The target is phosphoribosylglycinamide formyltransferase from Megamonas, possibly just one domain of it.

Target sequence: MESVKDIKKVIIDICYQEGITRRDLIAVYNKKYNKNLLEQTFTKTLSNNNIKFNMLVDLLDSIGYTIDIRKKL

Starting antibody Fv, numbered sequentially along each chain: VH: EVQLVQSGAEVKKPGESLKISCKGSGYSITDFAVGWVRQMPGKGLEWMGFINAGRSWINYAPSFQGQVTISADKSISTAYLQWSSLKASDTAMYYCARYIELTDDENQKSWGQGTLVTVSS VL: DIQMTQSPSSLSASVGDRVTITCRASQSIYDEVAWYQQKPGKAPKLLIYAADILASGVPSRFSGSGSGTDFTLTISSLQPEDFATYYCQQGEDHPFTFGQGTKVEIK

Predicted structure:
Amino acid sequence: MESVKDIKKVIIDICYQEGITRRDLIAVYNKKYNKNLLEQTFTKTLSNNNIKFNMLVDLLDSIGYTIDIRKKL
Amino acid sequence: EVQLVQSGAEVKKPGESLKISCKGSGYSITDFAVGWVRQMPGKGLEWMGFINAGRSWINYAPSFQGQVTISADKSISTAYLQWSSLKASDTAMYYCARYIELTDDENQKSWGQGTLVTVSS
Amino acid sequence: DIQMTQSPSSLSASVGDRVTITCRASQSIYDEVAWYQQKPGKAPKLLIYAADILASGVPSRFSGSGSGTDFTLTISSLQPEDFATYYCQQGEDHPFTFGQGTKVEIK
Repeated sequence: MESVKDIKKVIIDICYQEGITRRDLIAVYNKKYNKNLLEQTFTKTLSNNNIKFNMLVDLLDSIGYTIDIRKKL
Repeated sequence: EVQLVQSGAEVKKPGESLKISCKGSGYSITDFAVGWVRQMPGKGLEWMGFINAGRSWINYAPSFQGQVTISADKSISTAYLQWSSLKASDTAMYYCARYIELTDDENQKSWGQGTLVTVSS
Repeated sequence: DIQMTQSPSSLSASVGDRVTITCRASQSIYDEVAWYQQKPGKAPKLLIYAADILASGVPSRFSGSGSGTDFTLTISSLQPEDFATYYCQQGEDHPFTFGQGTKVEIK
């Protein structure tokens, strides 16, 4: 697996696995965190690799995912 | 190896019921969504809908809403496509499909082999 | 529903040719397009998703491009095994509609 540099691919693959659209993910995120993220803005953020870590955590949390950080062996 | 294995070909008459299956092997069907695709003889691919059994999410394309039932049995990792009353126009190949894997298992298959349903008057 | 229109419906090409297939969405789908290959009697196979991400195990002669409404699948050097029908599919909004298909025949 590539590192955090593949955040767009991570998000796309999770949506694919869950059977949801990017729009569905944004809707769940907006509802849970009282946000107004627009799909056009999100798509640009992903394409430019500009997603902030706190936003990534909240997006993934909204569909029941967590980020696990481990010390390398 | 993860595979989607579909039930065998069916020959039916109009008005009969039918339930075809798509069994996931190697992983639980609760780990991914399963979509259904119709291909009528000599025609292209048509999206029918999906089920995410782990989250109890089901979606139908409008033209198939009320025409078929998509369901799953998590205990045997099997998704189903079901008709209460078949029509001759239901004659087609039916595929189940899963999305690309997030795991390191590069031998996973994305689509079942298809189930041919023939409905003749 | 978002309509996907493929062009051409069919084409003939020689081994080694560069082949281009286009797909147009009836509204913006950003980069939410996938491309599939289907050989006679077989299930479809994913080639490209998110407009330009090559699926695992797919030869590098396949590539995708485009955003918004216009998308392209390119085969840089057609091989005999590339004889098939190709489909685009949008993933922007339910239902996830397919294009009508493009049949590629080798001269």

The structures and effects described here are computed by a structural model and have not been checked by experiment.

Is predicted binding gained or reduced with VL Ile53→Tyr/Gly91→Leu?

Result: Gained, and this variant becomes the reference. VL Ile53 only grazes target Ile12, whereas tyrosine lies against target Asp6 and Lys8 and hydrogen-bonds to Asp6. VL Gly91 has no side chain to offer, while leucine reaches the ring of target Tyr16. The added contacts plausibly outweigh a lost hydrogen bond between VL Tyr49 and target Asp13, though either mutation could be responsible.

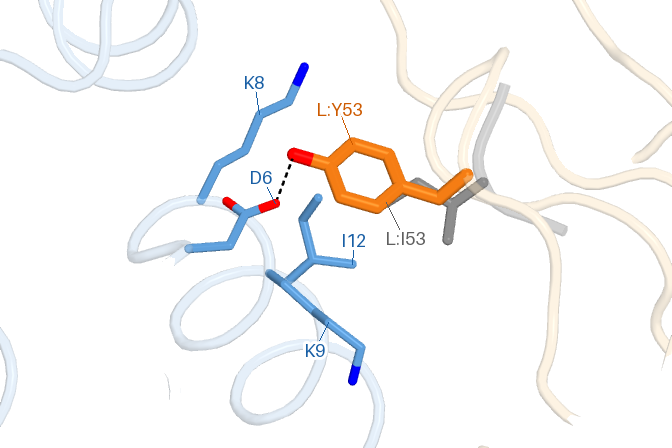
VL Ile53→Tyr beside target Asp6, Lys8, Lys9 and Ile12, with the old side chain gray, the new one orange and the target blue. Throughout, dashed lines are the polar contacts of just the one model drawn; some don't hold up in repeat predictions, and the text doesn't count them.

What is your best estimate: does VH Glu101→Gln/Leu102→Asn with VL Tyr53→Gln strengthen, weaken or preserve binding?

Result: Preserves it, by this estimate, and the reference stays. In CDR-H3, VH Gln101 gives up glutamate's contact with target Gln17, and VH Asn102 lets go of target Val10 and Asp13. VL Gln53 also loses the tyrosine's contacts. Nothing visibly compensates, so these contacts may be dispensable.

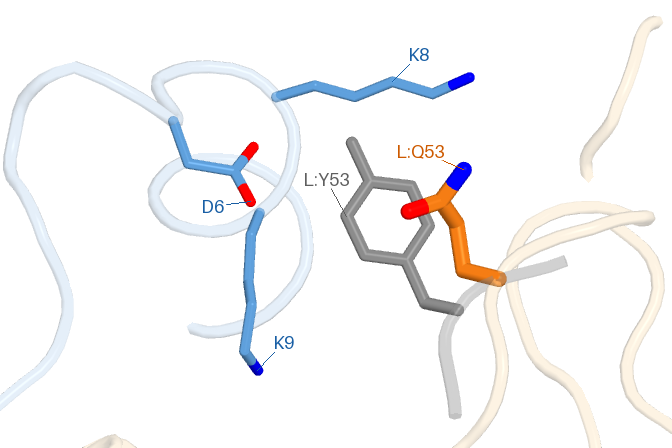
VL Tyr53→Gln beside target Asp6, Lys8 and Lys9.

Would you rate VH Ala33→Leu/Phe50→Ser with VL Tyr49→Trp as positive, negative or null for predicted affinity?

Result: Negative, most likely, so it is set aside. VH Leu33 keeps the backbone hydrogen bond to target Gln17 and adds contact with Gln17 and Gly19. However, VH Ser50 is too short to cover target Gly19 as phenylalanine does, and VL Trp49, in the framework, loses target Tyr16. VH Asp31 also loses its backbone bond to target Gln17. Any of these losses could contribute.

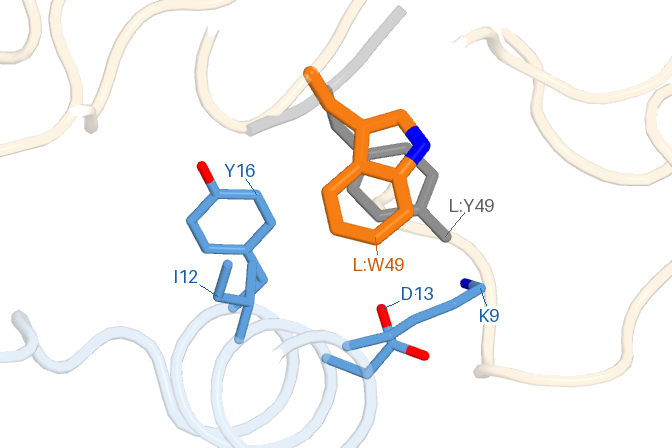
VL Tyr49→Trp beside target Lys9, Ile12, Asp13 and Tyr16.

Does VH Arg55→Ser with VL Tyr49→His/Leu91→Phe make this a weaker binder in the model?

Result: Yes, weaker, and the reference stands. VH Arg55, in CDR-H2, forms a salt bridge with target Glu18 and a hydrogen bond to the backbone of target Ile63. Serine has neither the charge nor the reach, which is a plausible cause. VL His49 also loses target Lys9 and Ile12, although both it and VL Phe91 still meet target Tyr16.

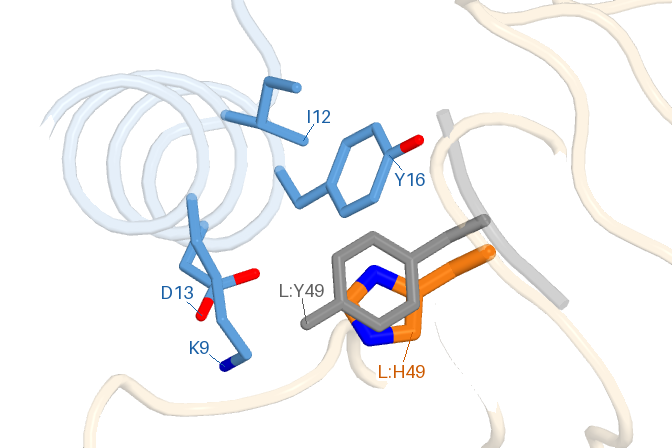
VL Tyr49→His beside target Lys9, Ile12, Asp13 and Tyr16.

After VH Phe50→Leu/Leu102→Val with VL Tyr49→Asn, is the binder expected to attach better than before?

Result: No, about as before, so nothing is carried forward. VH Leu50 still covers target Gly19, suggesting that a sizeable hydrophobic side chain suffices there. VH Val102 loses steady contact, and VL Asn49 only brushes target Ile12 and Tyr16. A new hydrogen bond from VL Tyr36 to target Tyr16 may offset these losses.

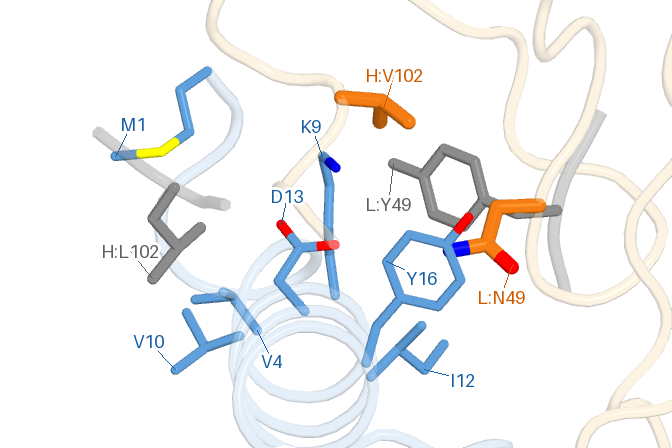
VL Tyr49→Asn and VH Leu102→Val, with target residues including Val10, Ile12, Asp13 and Tyr16.

Suppose a colleague expects VH Asp31→Thr/Leu102→Met to bind more poorly than the reference. Would you agree?

Result: No, predicted binding is comparable, and the reference is kept. VH position 31 hydrogen-bonds to target Gln17 through the backbone, an interaction that survives the change to threonine. VH Met102, hydrophobic like leucine, stays against target Asp13 and trades contact with Val10 for a backbone hydrogen bond to Lys9.

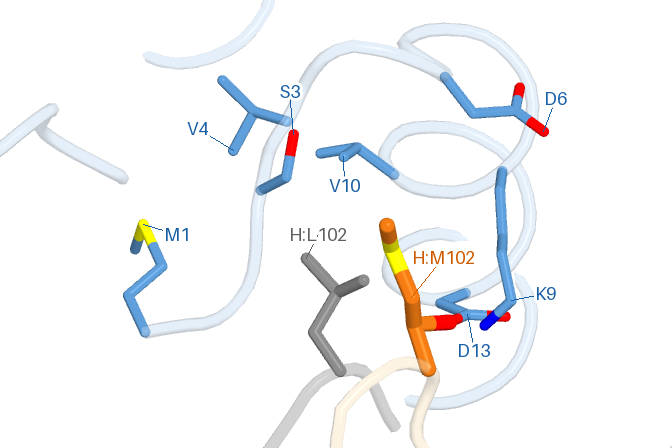
VH Leu102→Met, with target residues including Lys9, Val10 and Asp13.

Does the model show binding gained or reduced with VL Tyr30→Leu/Glu32→Pro/Tyr49→Phe?

Result: Greatly reduced, and the variant is dropped. In CDR-L1, VL Pro32 cannot replace glutamate's salt bridge with target Arg22, and it may also constrain the loop. VL Leu30 keeps target Thr43 but loses Glu39 and Gln40, while VL Phe49 keeps only target Lys9. The damage is widespread and cannot be assigned to one mutation.

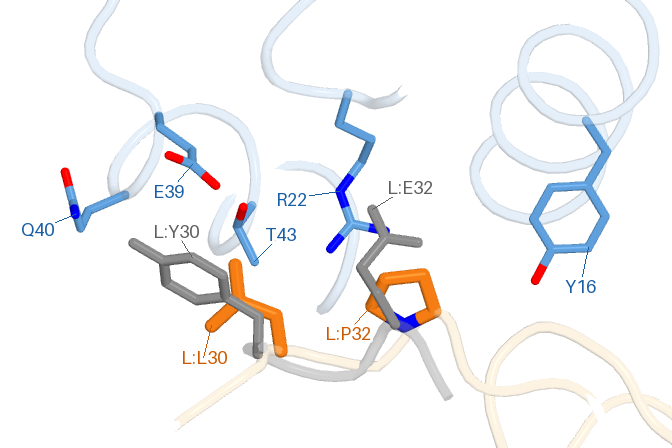
VL Tyr30→Leu and Glu32→Pro beside target Tyr16, Arg22, Glu39, Gln40 and Thr43.

Would you estimate that VH Tyr99→Ile with VL Glu32→Asp/Glu92→Tyr strengthens, weakens or preserves binding?

Result: Strengthens, by this estimate, making this the new reference. The shorter VL Asp32 keeps the salt bridge to target Arg22 and now contacts and hydrogen-bonds to target Tyr16. In CDR-L3, VL Tyr92 gives up a salt bridge to target Arg23 but hydrogen-bonds to Arg23 and Glu39, with its ring against Arg22 and Glu39.

Both old glutamates sit near target Glu39, so relief of charge repulsion probably helps, although no mutation is tested alone. VL Tyr30 also gains a hydrogen bond to target Glu39, and VH Ile99 maintains contact with target Tyr16.

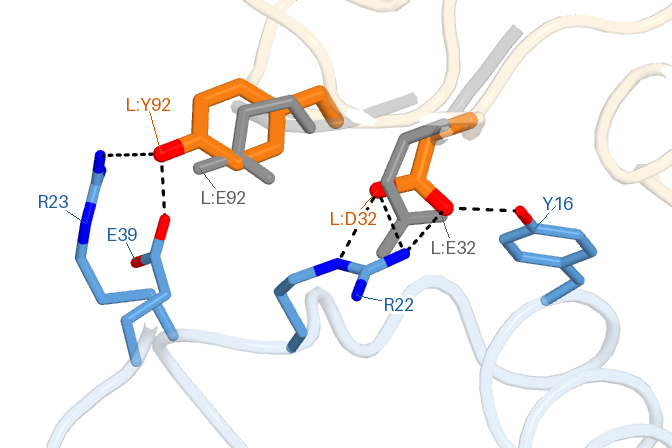
VL Glu92→Tyr and Glu32→Asp beside target Tyr16, Arg22, Arg23 and Glu39.

Is VH Asp31→Ser with VL Asp32→Glu/Tyr53→Phe positive, negative or null for predicted affinity?

Result: Negative, most likely, so the reference holds. VL Glu32 forms salt bridges with target Arg22 and Arg23 but loses Tyr16, and VL Tyr30 loses its hydrogen bond to target Glu39. This suggests that length matters at VL position 32 as well as charge. VL Phe53 also lacks the hydroxyl that bonds to target Asp6, while VH Ser31 makes a backbone bond to target Gln17.

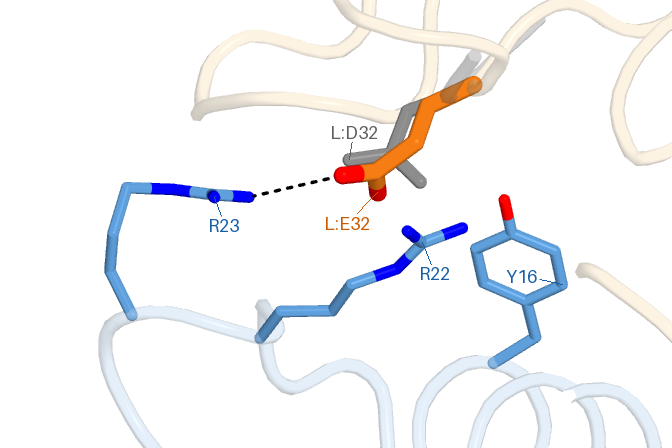
VL Asp32→Glu beside target Tyr16, Arg22 and Arg23.

Is VL Asp32→Tyr/Tyr92→Leu/Asp93→Leu predicted to make this a weaker binder?

Result: Yes, far weaker, and it is discarded. The model cannot place the binder reliably, so the new contacts are unknown. The mutations remove the acids that pair with target Arg22 and Arg23, along with the tyrosine linking Arg23 and Glu39. Such a charged patch is probably ill suited to these uncharged, largely hydrophobic replacements.

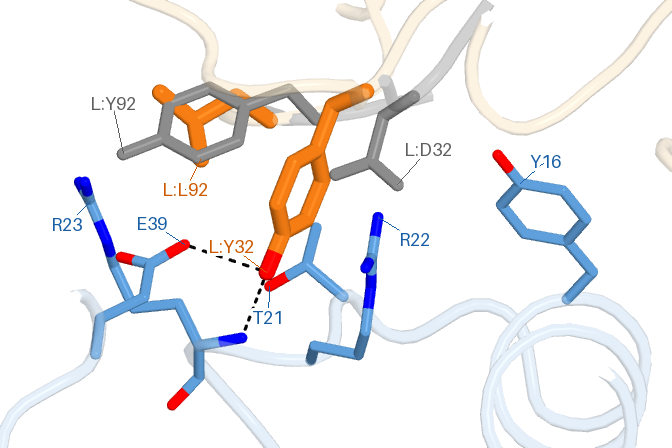
VL Asp32→Tyr and Tyr92→Leu, with target Tyr16, Thr21, Arg22, Arg23 and Glu39.

Can you say whether the modelled binder attaches better after VL Tyr53→Trp/Phe96→Leu?

Result: No, about as before, and the reference is unchanged. VL Trp53 exchanges the hydrogen bond to target Asp6 for broader contact across Lys8, Lys9 and Ile12. The smaller VL Leu96 loses target Gly19 and only skims Thr21, and VH Ile99 slips off target Tyr16. The gains and losses may simply cancel.

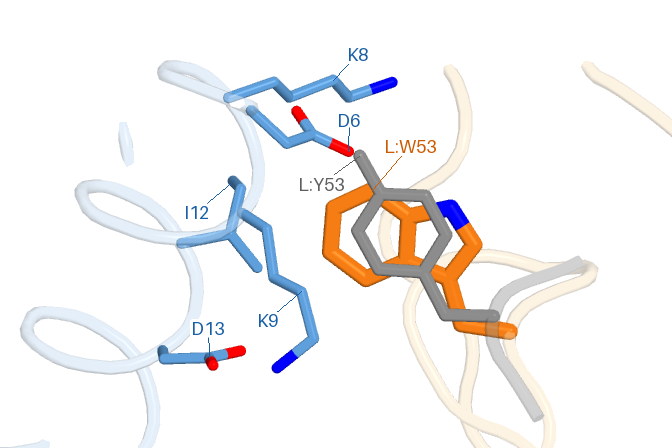
VL Tyr53→Trp beside target Asp6, Lys8, Lys9, Ile12 and Asp13.

Is it true, as a colleague might think, that VL Asp32→Asn/Tyr92→Phe binds more poorly than the reference?

Result: Yes, predicted binding is far poorer, and neither mutation is kept. Both preserve shape while altering polar chemistry. VL Asn32 makes a hydrogen bond to target Arg22 in place of the salt bridge and loses Tyr16. VL Phe92 touches target Arg23 and Glu39 but has no hydroxyl to bond with them, and VL Tyr30 loses its bond to Glu39 too. Shape alone seems insufficient for this pair.

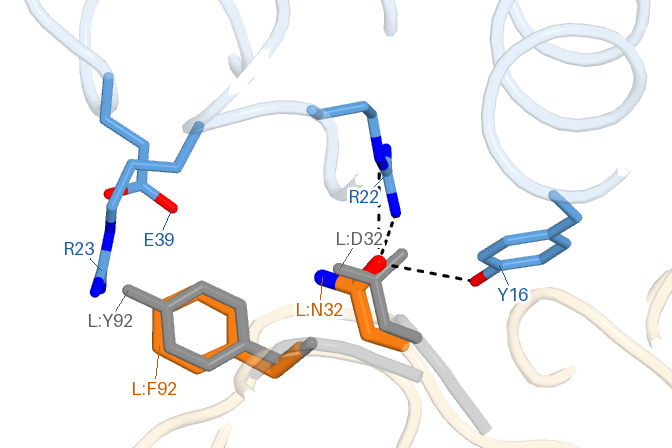
VL Tyr92→Phe and Asp32→Asn beside target Tyr16, Arg22, Arg23 and Glu39.

With VH Asp31→Glu/Arg55→Ala, is computed binding gained or reduced?

Result: Reduced, so the reference remains. VH Glu31 makes a backbone hydrogen bond to target Gln17, but VH Ala55 abandons target Glu18 and Ile63. Contacts from VH Phe32 to target Gln17 and from VL Tyr49 to target Ile12 also disappear. Given the earlier serine variant, the missing arginine is the likelier cause.

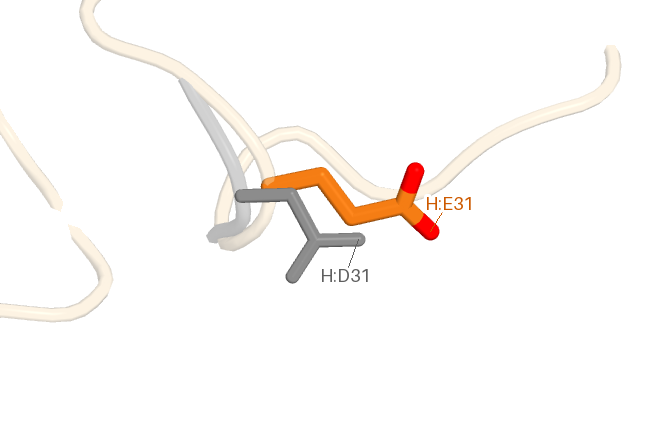
VH Asp31→Glu, with no target residue close enough to be drawn.

By your best estimate, does VH Leu102→Met with VL Tyr92→Arg/Phe96→Ala strengthen, weaken or preserve binding?

Result: Weakens it greatly, by this estimate, and the variant is not kept. VL Arg92 gains a salt bridge with target Glu39 but brings positive charge close to target Arg23. VL Ala96 no longer covers target Gly19 and Thr21, and VL Tyr30 loses target Arg22 and its bond to Glu39. VH Met102 keeps leucine's contacts, so suspicion falls on the VL mutations.

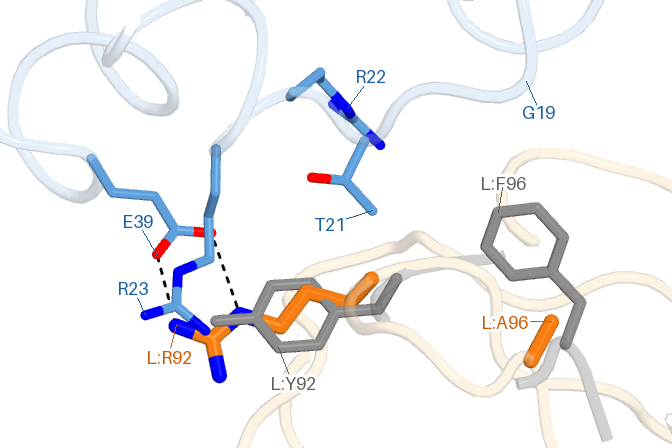
VL Tyr92→Arg and Phe96→Ala beside target Gly19, Thr21, Arg22, Arg23 and Glu39.

How would you rate VH Phe32→Ile/Asn52→Val/Leu102→Ala for predicted affinity: positive, negative or null?

Result: Strongly negative, most likely, so it goes no further. VH Asn52, in CDR-H2, hydrogen-bonds to both the backbone and the side chain of target Glu18, which valine's nonpolar side chain cannot do. VH Ile32 largely withdraws from target Gln17, and VH Ala102 trades target Asp13 and Gln17 for a backbone bond to Lys9. The weakened hold around Gln17 and Glu18 is a plausible explanation.

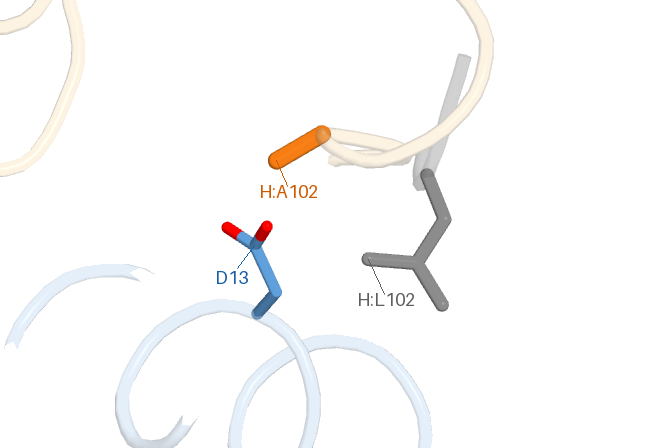
VH Leu102→Ala near target Asp13, with the old binder laid onto the new pose.

Does VL Ala50→Phe/Leu91→Phe leave the binder weaker in the model?

Result: No, binding is essentially unchanged, and the reference stays. VL Phe50 reaches target Lys8, Ile12 and Tyr16, where alanine makes little contact, and VL Phe91 meets Tyr16 as leucine does. However, VL Asp31 loses its salt bridges to target Lys8 and Arg22, which may cancel any benefit from the added bulk.

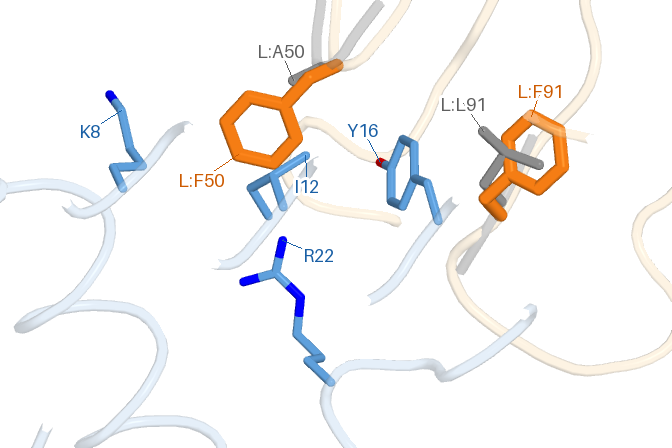
VL Ala50→Phe and Leu91→Phe beside target Lys8, Ile12, Tyr16 and Arg22.

After VH Asn52→Ser with VL Tyr49→Phe, would you predict better attachment than before?

Result: No, it is predicted to attach far less well and is set aside. VH Ser52 is polar but apparently too short to keep the hydrogen bonds to target Glu18. In this reference, VL Tyr49 hydrogen-bonds to target Lys9 and Asp13 and touches Ile12 and Tyr16, whereas phenylalanine retains only contact with Lys9. Both positions were also mutated in earlier variants that fared very poorly, so the blame cannot be divided.

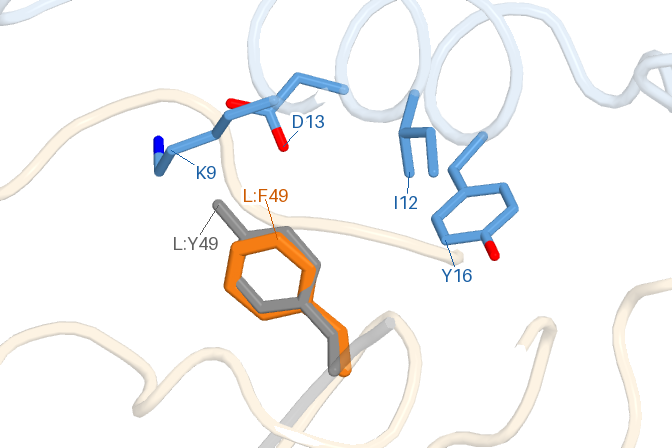
VL Tyr49→Phe beside target Lys9, Ile12, Asp13 and Tyr16.

Would you side with a colleague who expects VH Trp57→Arg/Ile99→Leu with VL Tyr53→Ile to bind more poorly than the reference?

Result: Yes, the prediction supports your colleague, and the reference is retained. VH Arg57 hydrogen-bonds to the backbone of target Gly19 but gives up tryptophan's hydrophobic contact with Ile20. VH Leu99, branched differently from isoleucine, only grazes target Tyr16, and VL Ile53 cannot bond to target Asp6. The new hydrogen bond apparently does not repay these losses.

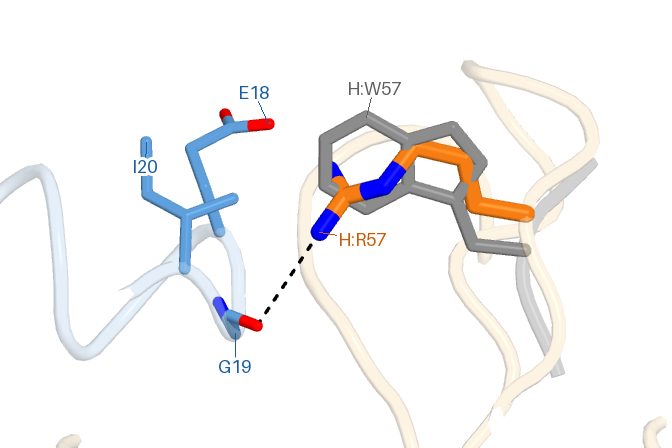
VH Trp57→Arg beside target Glu18, Gly19 and Ile20.

The best design overall carries VH Tyr99→Ile and VL Glu32→Asp/Ile53→Tyr/Gly91→Leu/Glu92→Tyr. It is predicted to bind far better than the starting design, with a confidently modelled interface.

Its sequence: VH: EVQLVQSGAEVKKPGESLKISCKGSGYSITDFAVGWVRQMPGKGLEWMGFINAGRSWINYAPSFQGQVTISADKSISTAYLQWSSLKASDTAMYYCARIIELTDDENQKSWGQGTLVTVSS VL: DIQMTQSPSSLSASVGDRVTITCRASQSIYDDVAWYQQKPGKAPKLLIYAADYLASGVPSRFSGSGSGTDFTLTISSLQPEDFATYYCQQLYDHPFTFGQGTKVEIK

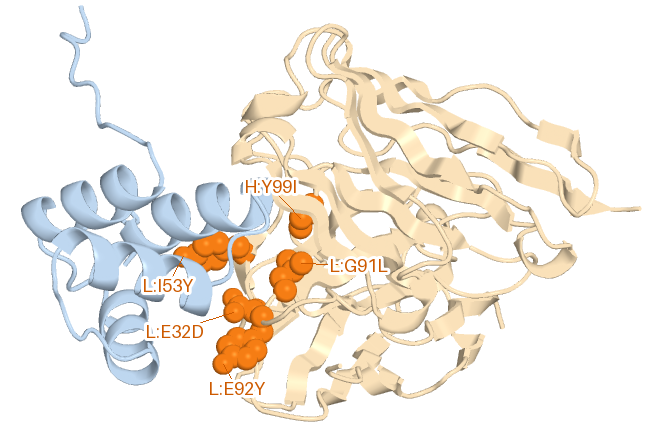
The whole final complex, with the target pale blue, the binder pale orange and the side chains that differ from the start as orange spheres.

What does this target want from a binder? Bearing in mind that mutations were always tested in groups, the predictions favor precise polar partners at two sites. Around target Arg22, Arg23 and Glu39, they favor a short acid at VL 32 that also reaches Tyr16 and a hydrogen-bonding tyrosine at VL 92, supported by VL Tyr30, Asp31 and Asp93. At target Glu18, they favor the amide of VH Asn52 and the long, positive side chain of VH Arg55.

Between these sites, they favor hydrophobic cover: VH Ile99, VH Ile100 and VL Leu91 against target Tyr16, and sizeable side chains at VH 50, VH 57 and VL 96 over target Gly19, Ile20 and Thr21. Tyrosine is a reasonable choice at VL 49 and 53, though asparagine at the former and glutamine or tryptophan at the latter appear tolerated. VH 102 also accepts several side chains.

The predictions argue against shortening VH Asn52 or Arg55, lengthening or neutralizing VL Asp32, and putting phenylalanine at VL 49. They also disfavor replacing VL Tyr92 with a nonpolar side chain, or with a charged one that must sit beside both target Arg23 and Glu39.